Shaping a minibinder for a Chloroflexota NUDIX protein

This site on a NUDIX domain-containing protein from Chloroflexota mixes greasy side chains, charged groups and exposed loop backbone. A binder has to cover the nonpolar surface while compensating the polar groups it takes away from water.

Target sequence: MTMTNPYGVDPSRFTLIPRVLVIATREEEVLLLRRAEHKRLWPGLYNAPGGHVERGETPVEAAVRELAEETGLRASRLELRGLLIGDAVGELPGVILFIYHAQVSGELHARNPEGVPHWIPRAQLPHIPTLPDLPLILRHVLDQSAFFTLYKTPRADGSEDVRIIMDDEKSLLNLDV

Starting minibinder, 73 residues: MKTAEELSKMSADELREAIRQLKRDIREEHGDEEWEKYGPSRLVIKALAESDDLAAIRAAYRLAVFMELYYMG

In silico complex, binder last:
């Protein structure tokens, strides 16, 4: 269909679906959403607020919207801390995840039946079940200040190769490009 | 969801059953209309799961998880 390619985009190019992830903090607590125990997929699994960047929306706008929709909270400070690229298989699209750190205010709303928001003390983070990438993301957002990028590649043995580059002088000097 | 260690210990039949169960759970949670949007991904998952190569079958499971986590919702 001629209307699907007005700019002559090469469909074989590496294509990424944009998403946001919001690490919302207050003092020594992190806001996570716990999937209900009755869900078929990943019951009891913790995730951070997030979702797709919609057409017509910037990643910042998506981050603010997802935070409000899922938790009722407002960001008093919002910073883009990093990116995660999740590569897929073959010609399939990957994902680019815009990772924000938000300092937040307001009262949690119990309006999201898909995931209940909880304030989690940082000391408890190693003891809760989360999405596979979340512990690494939390460490870089909470314990470091440099902008970071993650590249995730599936391996044949069912594991993933994870490459991380931080936007600091040491890391940049070690790149051989 | 199954870890890389768990996947490494599973037989081909166990892996294929886990993939079938995951597909059913995805369809129940997201609906048939959402599931139908991802034809290319579904075809790749099927091809990998039908392989005689355990690594390919494990990749099918991981791709199904990837599809749910990142393409859907």
């Amino acid at each position: 269909m001629t209307m699907t390619n007005p700019y002559g985009v090469d469909p074989s190019r590496f294509t990424l679906i944009p998403r946001v992830l919001v690490i919302a903090t207050r003092e020594e607590e992190v806001l996570l959403l716990r999937r209900a125990e009755h869900k078929r997929l990943w019951p009891g699994l913790y995730n951070a607020p997030g979702g797709h960047v919609e057409r017509g929306e910037t990643p910042v706008e998506a981050a603010v919207r997802e935070l409000a929709e899922e938790t009722g909270l407002r960001a008093s400070r919002l910073e883009l801390r990093g990116l995660l690229i999740g590569d897929a298989v073959g010609e399939l699209p990957g994902v680019i995840l815009f990772i924000y750190h938000a300092q937040v205010s307001g009262e949690l709303h119990a309006r999201n039946p898909e995931g209940v928001p909880h304030w989690i003390p940082r000391a408890q983070l190693p003891h809760i079940p989360t999405l596979p990438d979340l512990p690494l993301i939390l460490r870089h957002v909470l314990d470091q200040s440099a902008f970071f990028t993650l590249y995730k590649t599936p391996r044949a043995d069912g594991s993933e190769d994870v490459r991380i580059i931080m936007d600091d002088e040491k890391s940049l000097l070690n790149l051989d490009v | 969801m199954k870890t890389a260690e768990e996947l490494s210990k599973m037989s081909a039949d166990e892996l294929r059953e886990a993939i079938r169960q995951l597909k059913r759970d995805i369809r129940e949670e997201h609906g048939d209309e959402e599931w139908e949007k991802y034809g290319p991904s579904r075809l790749v998952i099927k091809a990998l799961a039908e392989s005689d190569d355990l690594a390919a079958i494990r990749a099918a499971y991981r791709l199904a998880v990837f599809m749910e986590l990142y393409y859907m919702g």

All structures and binding outcomes here were computed, not measured.

At the start, the binder's helix 2 lay against target Arg40, Leu41 and Trp42, helix 4 met target Leu92, and helix 5 ran from target Asp157 toward target His52. Each design was made from the best one so far, called the working design, and compared with it. Residues are the binder's unless marked as the target's.

1. Lys23→Leu, Ala59→Gln and Met72→Phe were a large predicted gain for binding. Ala59 in helix 5 had made no lasting contact, whereas glutamine hydrogen-bonded to the backbone of target Arg155, Gly158 and Ser159. Its amide can both donate and accept hydrogen bonds, which suits an exposed loop. In the tail, Phe72 gained a backbone hydrogen bond to target Arg19, while position 23 stayed off the interface. Their contributions could not be separated, and all three entered the working design.

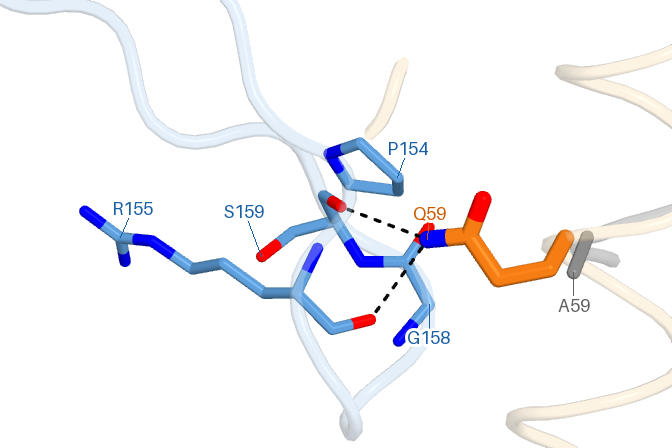
Ala59→Gln, with the old side chain gray, the new one orange, and target Pro154, Arg155, Gly158 and Ser159 blue. These views use one predicted model apiece and draw its polar contacts as dashes; the discussion ignores those that don't recur across predictions.

2. The predicted effect of Leu22→Phe, Ala55→Phe and Phe66→His on binding was strongly negative. No reliable complex emerged. Phe66 in helix 5 had covered target Gly86, Ala88, Gly94 and Val95, a patch that probably suits polar histidine less well, although added bulk at the other positions could also have been responsible.

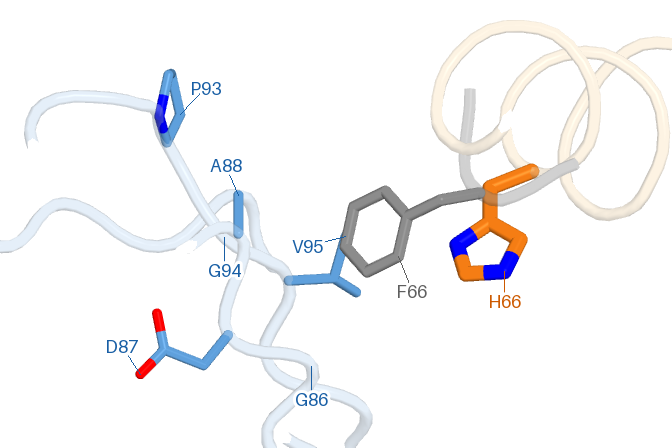
Phe66→His beside target Gly86, Asp87, Ala88, Gly94 and Val95.

3. The design with Leu22→Lys and Gln59→Met was predicted to underperform the working design by far. Its placement was uncertain. Methionine lacks the amide that had bonded to the target backbone, and lysine brought charge to a helix 2 position bordering nonpolar target Leu41 and Trp42. Either could have hurt.

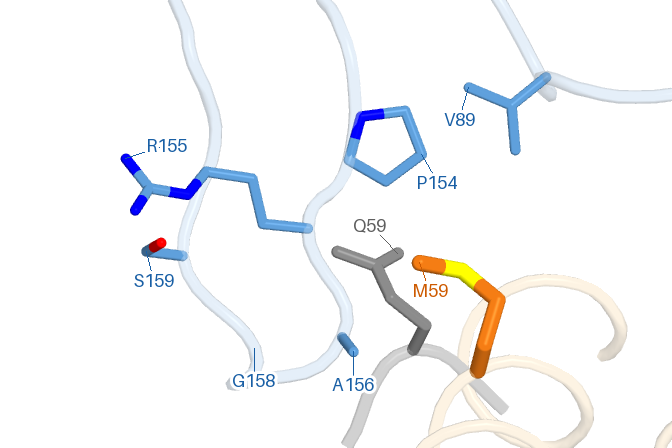
Gln59→Met beside target Arg155, Gly158 and Ser159.

4. With Ala55→Arg and Gly73→Ser applied, modelled binding was roughly maintained. Position 55 in helix 5 shifted its packing from target Asp157 to Ala156 without forming a salt bridge, and the terminal serine, like glycine, only grazed target His52. Neither replacement was kept.

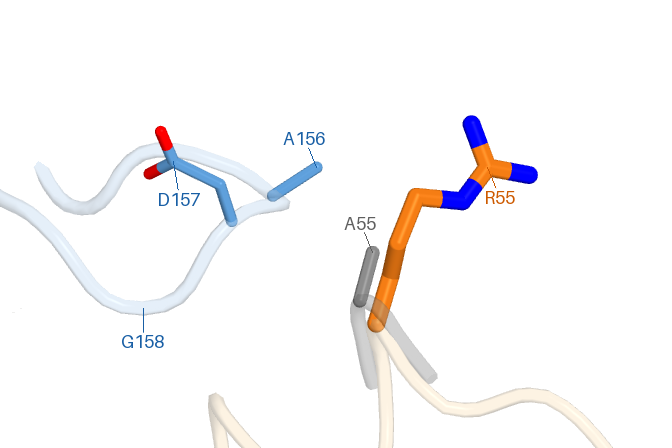
Ala55→Arg beside target Ala156, Asp157 and Gly158.

5. Ser41→Val and Leu54→Pro were a predicted gain for binding. Serine in helix 4 had only brushed target Leu92, while valine rested against it, a natural pairing of nonpolar groups. Position 54 in helix 5 made no lasting contact before or after, but Arg62 moved its hydrogen bonding from the backbone of target Gly158 to that of target Asp87 and Ala88, so indirect effects may have contributed. Both replacements joined the working design.

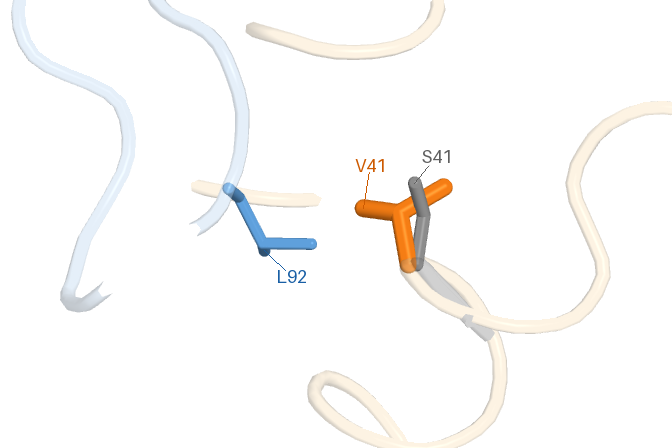
Ser41→Val beside target Leu92.

6. The computed effect of Gln59→Ala and Phe72→Met on binding was negative. Restoring these starting residues removed the hydrogen bonds to the backbone of target Arg155 and to target Arg19. Since Leu23 remained, at least one of Gln59 and Phe72 appeared to matter in its own right.

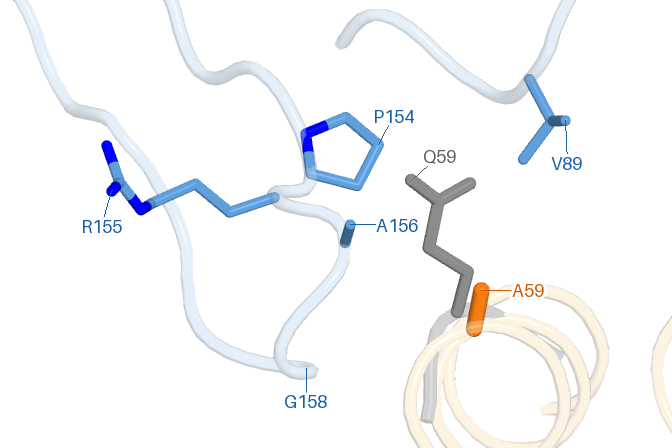
Gln59→Ala beside target Pro154, Arg155 and Gly158.

7. The set Ala55→Tyr, Val65→Ile and Leu69→Trp fell far below the working design in predicted binding. These helix 5 positions had touched target Asp157, Trp42 and Leu131, respectively. Every side chain grew, so crowding was plausible, but there was no dependable structure to confirm it.

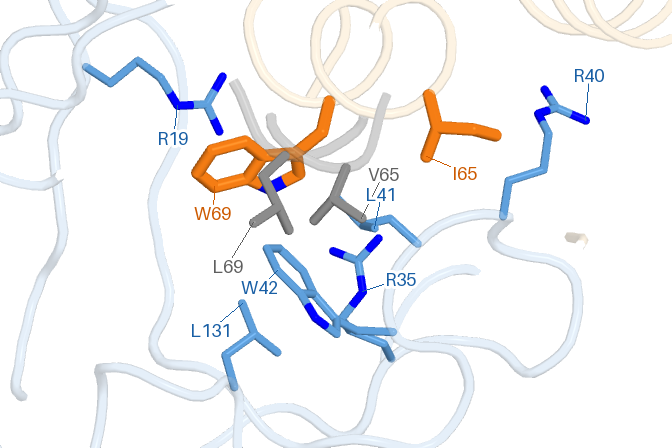
Leu69→Trp and Val65→Ile near target Arg19, Leu41, Trp42 and Leu131.

8. With Glu68→Arg and Tyr71→Phe applied, binding was expected to be greatly reduced. The binder found no convincing placement. Arginine reversed the charge of a helix 5 residue lying against target Leu41 and Trp42. Phenylalanine kept the ring that had met target Ile17 and Pro93, but lacked the hydroxyl for bonding to that proline's backbone. Either change might explain the loss.

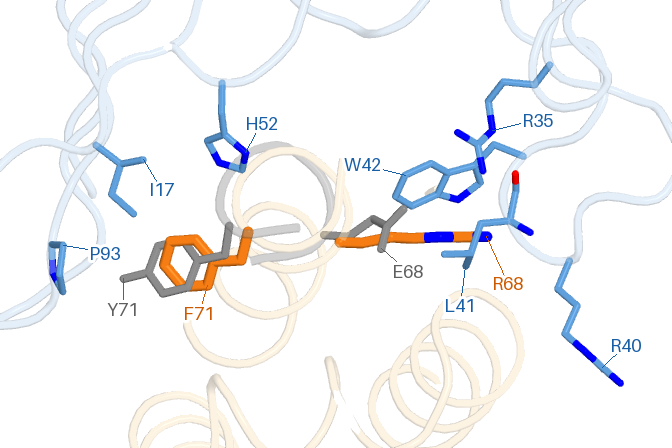
Tyr71→Phe and Glu68→Arg laid onto the earlier design's pose, with target Ile17, Leu41, Trp42 and Pro93.

9. Val41→Pro and Gln59→Ala were a predicted loss for binding. Proline preserved the contact with target Leu92, whereas alanine gave up the bond to the backbone of target Arg155. That pointed toward the missing glutamine, though proline could also have strained helix 4.

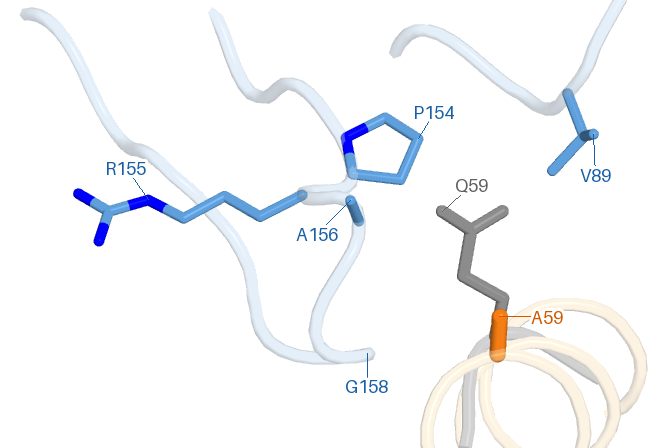
Gln59→Ala near target Val89, Arg155 and Gly158.

10. The modelled effect of Ile26→Arg, Val41→Ser and Leu69→Gln on binding was sharply negative. Each old side chain had met a leucine, respectively target Leu41, Leu92 and Leu131. Making all three polar probably sacrificed hydrophobic packing, although the resulting complex was too uncertain to inspect.

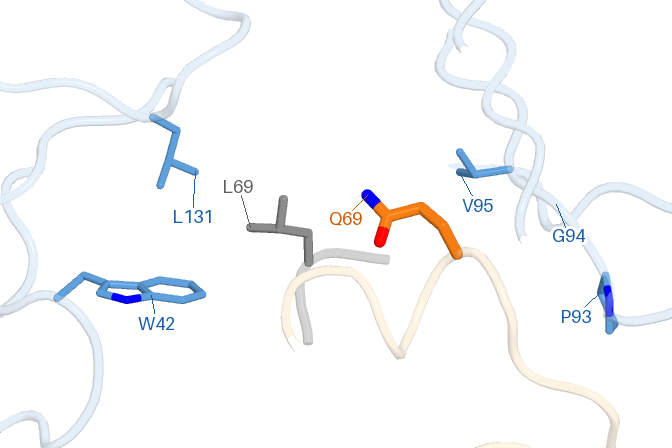
Leu69→Gln laid onto the earlier design's pose, with target Trp42, Val95 and Leu131.

11. The pair Glu29→Phe and Gly73→Pro roughly matched the working design in predicted binding. Glu29 in helix 2 had formed salt bridges with target Arg35 and Lys39. Phenylalanine lay against both and against target Leu41, perhaps trading charge pairing for contact with their hydrocarbon portions. Proline lost the terminal backbone bond to target His52. Neither was carried forward.

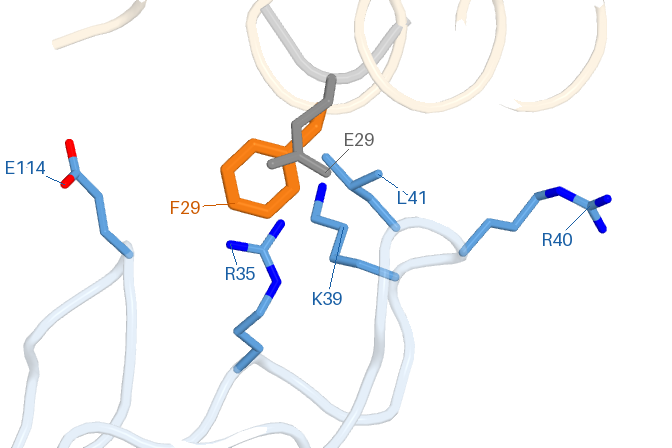
Glu29→Phe beside target Arg35, Lys39 and Leu41.

12. With Glu29→Lys, Arg58→Glu and Gln59→Ala applied, predicted binding was much reduced. No trustworthy arrangement emerged, but repulsion was a reasonable suspect: lysine would face target Arg35 and Lys39, and glutamate replaced an arginine that had bonded to the backbone of acidic target Asp157. The Gln59 amide was also gone.

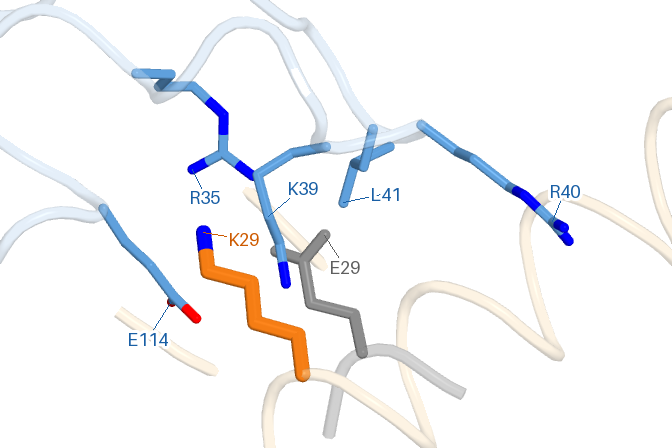
Glu29→Lys beside target Arg35, Lys39 and Glu114.

13. Gln59→Ala and Gly73→Asn were a computed loss for binding. Asparagine still offered a hydrogen bond to target His52, but alanine could not bond to the backbone of target Arg155, and Arg62 let go of the backbone of target Asp87 and Ala88. This strengthened the case for Gln59 without isolating it.

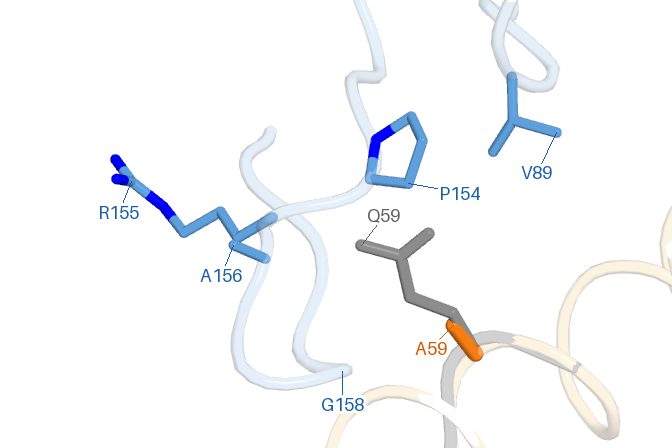
Gln59→Ala with target Arg155, Ala156 and Gly158.

14. The expected effect of Leu22→Trp and Phe72→Trp on binding was strongly negative. Leu22 had sat at the edge of target Leu41 and Trp42, and Phe72 had bonded to target Arg19 through its backbone. The larger rings may not have fitted, but without a credible complex the cause stayed open.

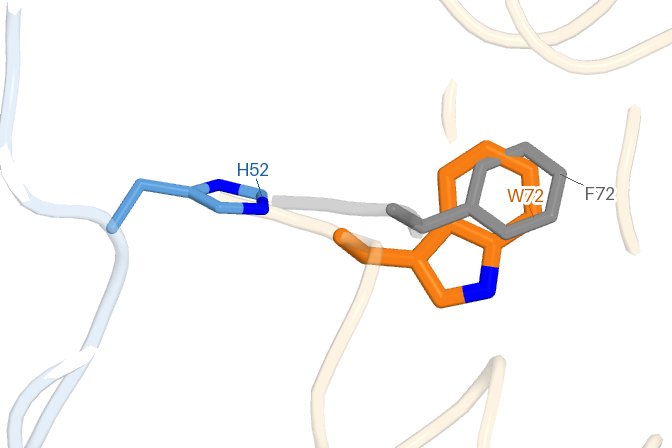
Phe72→Trp beside target His52.

15. The design with Glu29→Trp and Phe72→Asn was predicted to underperform the working design. Tryptophan gave up the salt bridges and spread onto target Ala36 and Glu114, while asparagine kept the backbone bond to target Arg19. Broader contact was therefore no guarantee of improvement. Since a design with Phe29 had been tolerated, tryptophan's extra bulk or the missing ring at position 72 seemed likelier causes than lost charge alone.

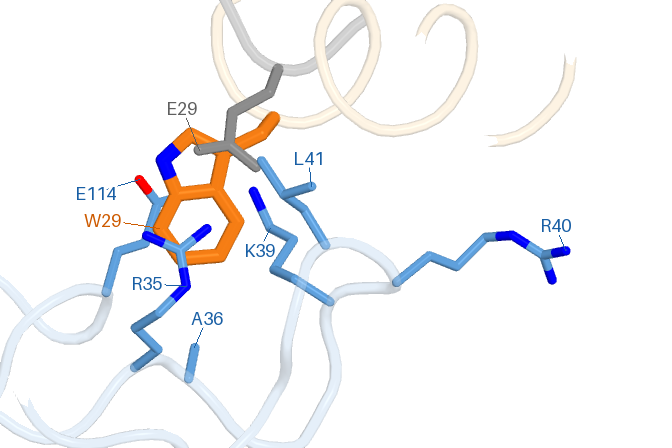
Glu29→Trp beside target Arg35, Ala36, Lys39, Leu41 and Glu114.

16. With Ala55→Ser and Leu69→Val applied, modelled binding was reduced. Serine kept the contact with target Asp157, but valine touched target Trp42 and no longer reached target Leu131. The shorter side chain probably filled that space less well, and both new residues also favor helices less than those they replaced.

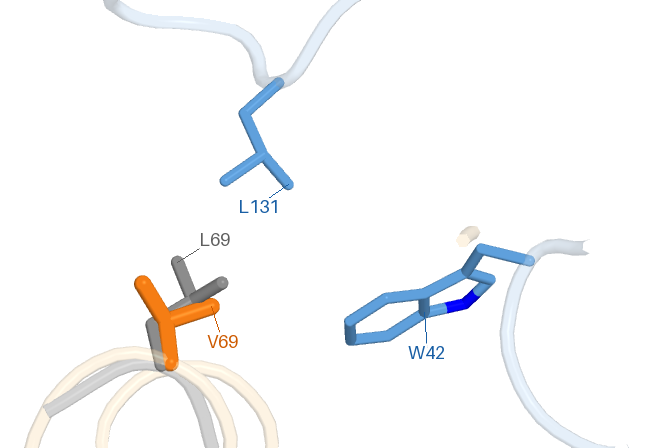
Leu69→Val with target Trp42 and Leu131.

17. His30→Tyr and Pro40→Asp were a predicted gain for binding. Tyr30 in helix 2 came just within reach of target Leu41, and position 40 in helix 4 still only skimmed target Leu92. Elsewhere, Leu22 gained packing and Glu68 a hydrogen bond with target Trp42, while Glu29 lost its bond to the backbone of target Leu41. The replacements' own contacts did not explain the improvement. Both entered the working design.

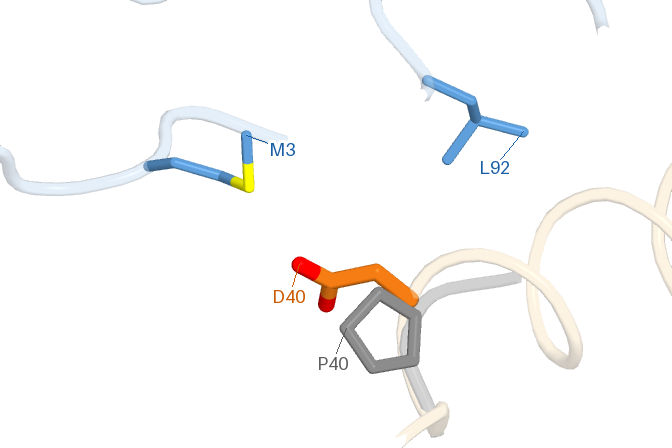
Pro40→Asp with target Met3 and Leu92.

18. The predicted effect of Glu68→Ser and Phe72→Tyr on binding was strongly negative. Serine still hydrogen-bonded to target Trp42 but no longer packed against it, and tyrosine kept the backbone bond to target Arg19. Farther away, Gln59 lost its bonds to the backbone of target Gly158 and Ser159, and Arg62 its bond to target Ala88, suggesting that helix 5 had shifted.

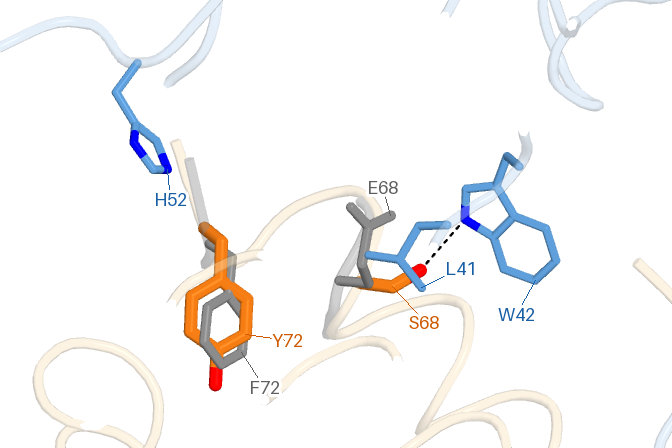
Glu68→Ser and Phe72→Tyr with target Leu41, Trp42 and His52.

Design 17 was the best overall, carrying Lys23→Leu, His30→Tyr, Pro40→Asp, Ser41→Val, Leu54→Pro, Ala59→Gln and Met72→Phe. Its interface was modelled with confidence, and its predicted binding was far better than the starting design's.

Final sequence: MKTAEELSKMSADELREAIRQLLRDIREEYGDEEWEKYGDVRLVIKALAESDDPAAIRQAYRLAVFMELYYFG

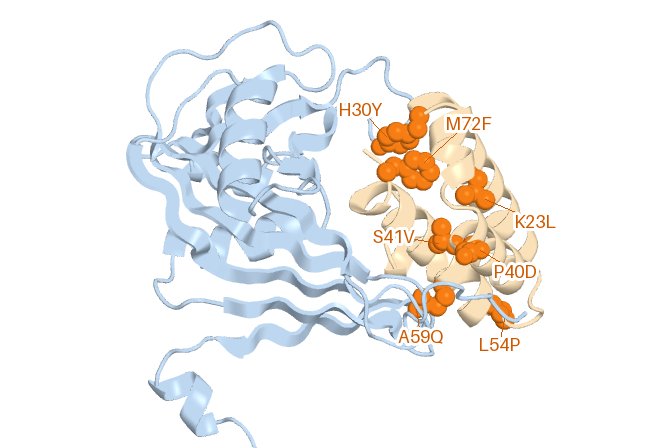
The whole final complex, with the target pale blue, the binder pale orange and the side chains that differ from the start as orange spheres.

The predictions favored a helix 5 that offered polar groups to the target's backbone and nonpolar ones to its greasy patches. Gln59 supplied an amide to the target loop around Gly158, Arg58 bonded to the backbone of target Asp157, and Arg62 paired with target Glu160. Phe66 covered the patch around target Val95, Leu69 reached target Leu131, and Tyr71 gave target Pro93 both a ring and a hydroxyl. Glu68 beside target Trp42 and Phe72 in the tail were also preferred. On the other helices, nonpolar Ile26 and Val41 met target Leu41 and Leu92, while acidic Asp25, Glu28 and Glu29 faced the target's basic residues, though position 29 also accommodated phenylalanine.

The predictions disfavored designs that removed Gln59, replaced Leu22, Leu69 or Phe72, made hydrophobic contacts polar, or reversed interface charges. Because replacements always came in groups, each preference remained an inference, with the most repeated support for glutamine at position 59.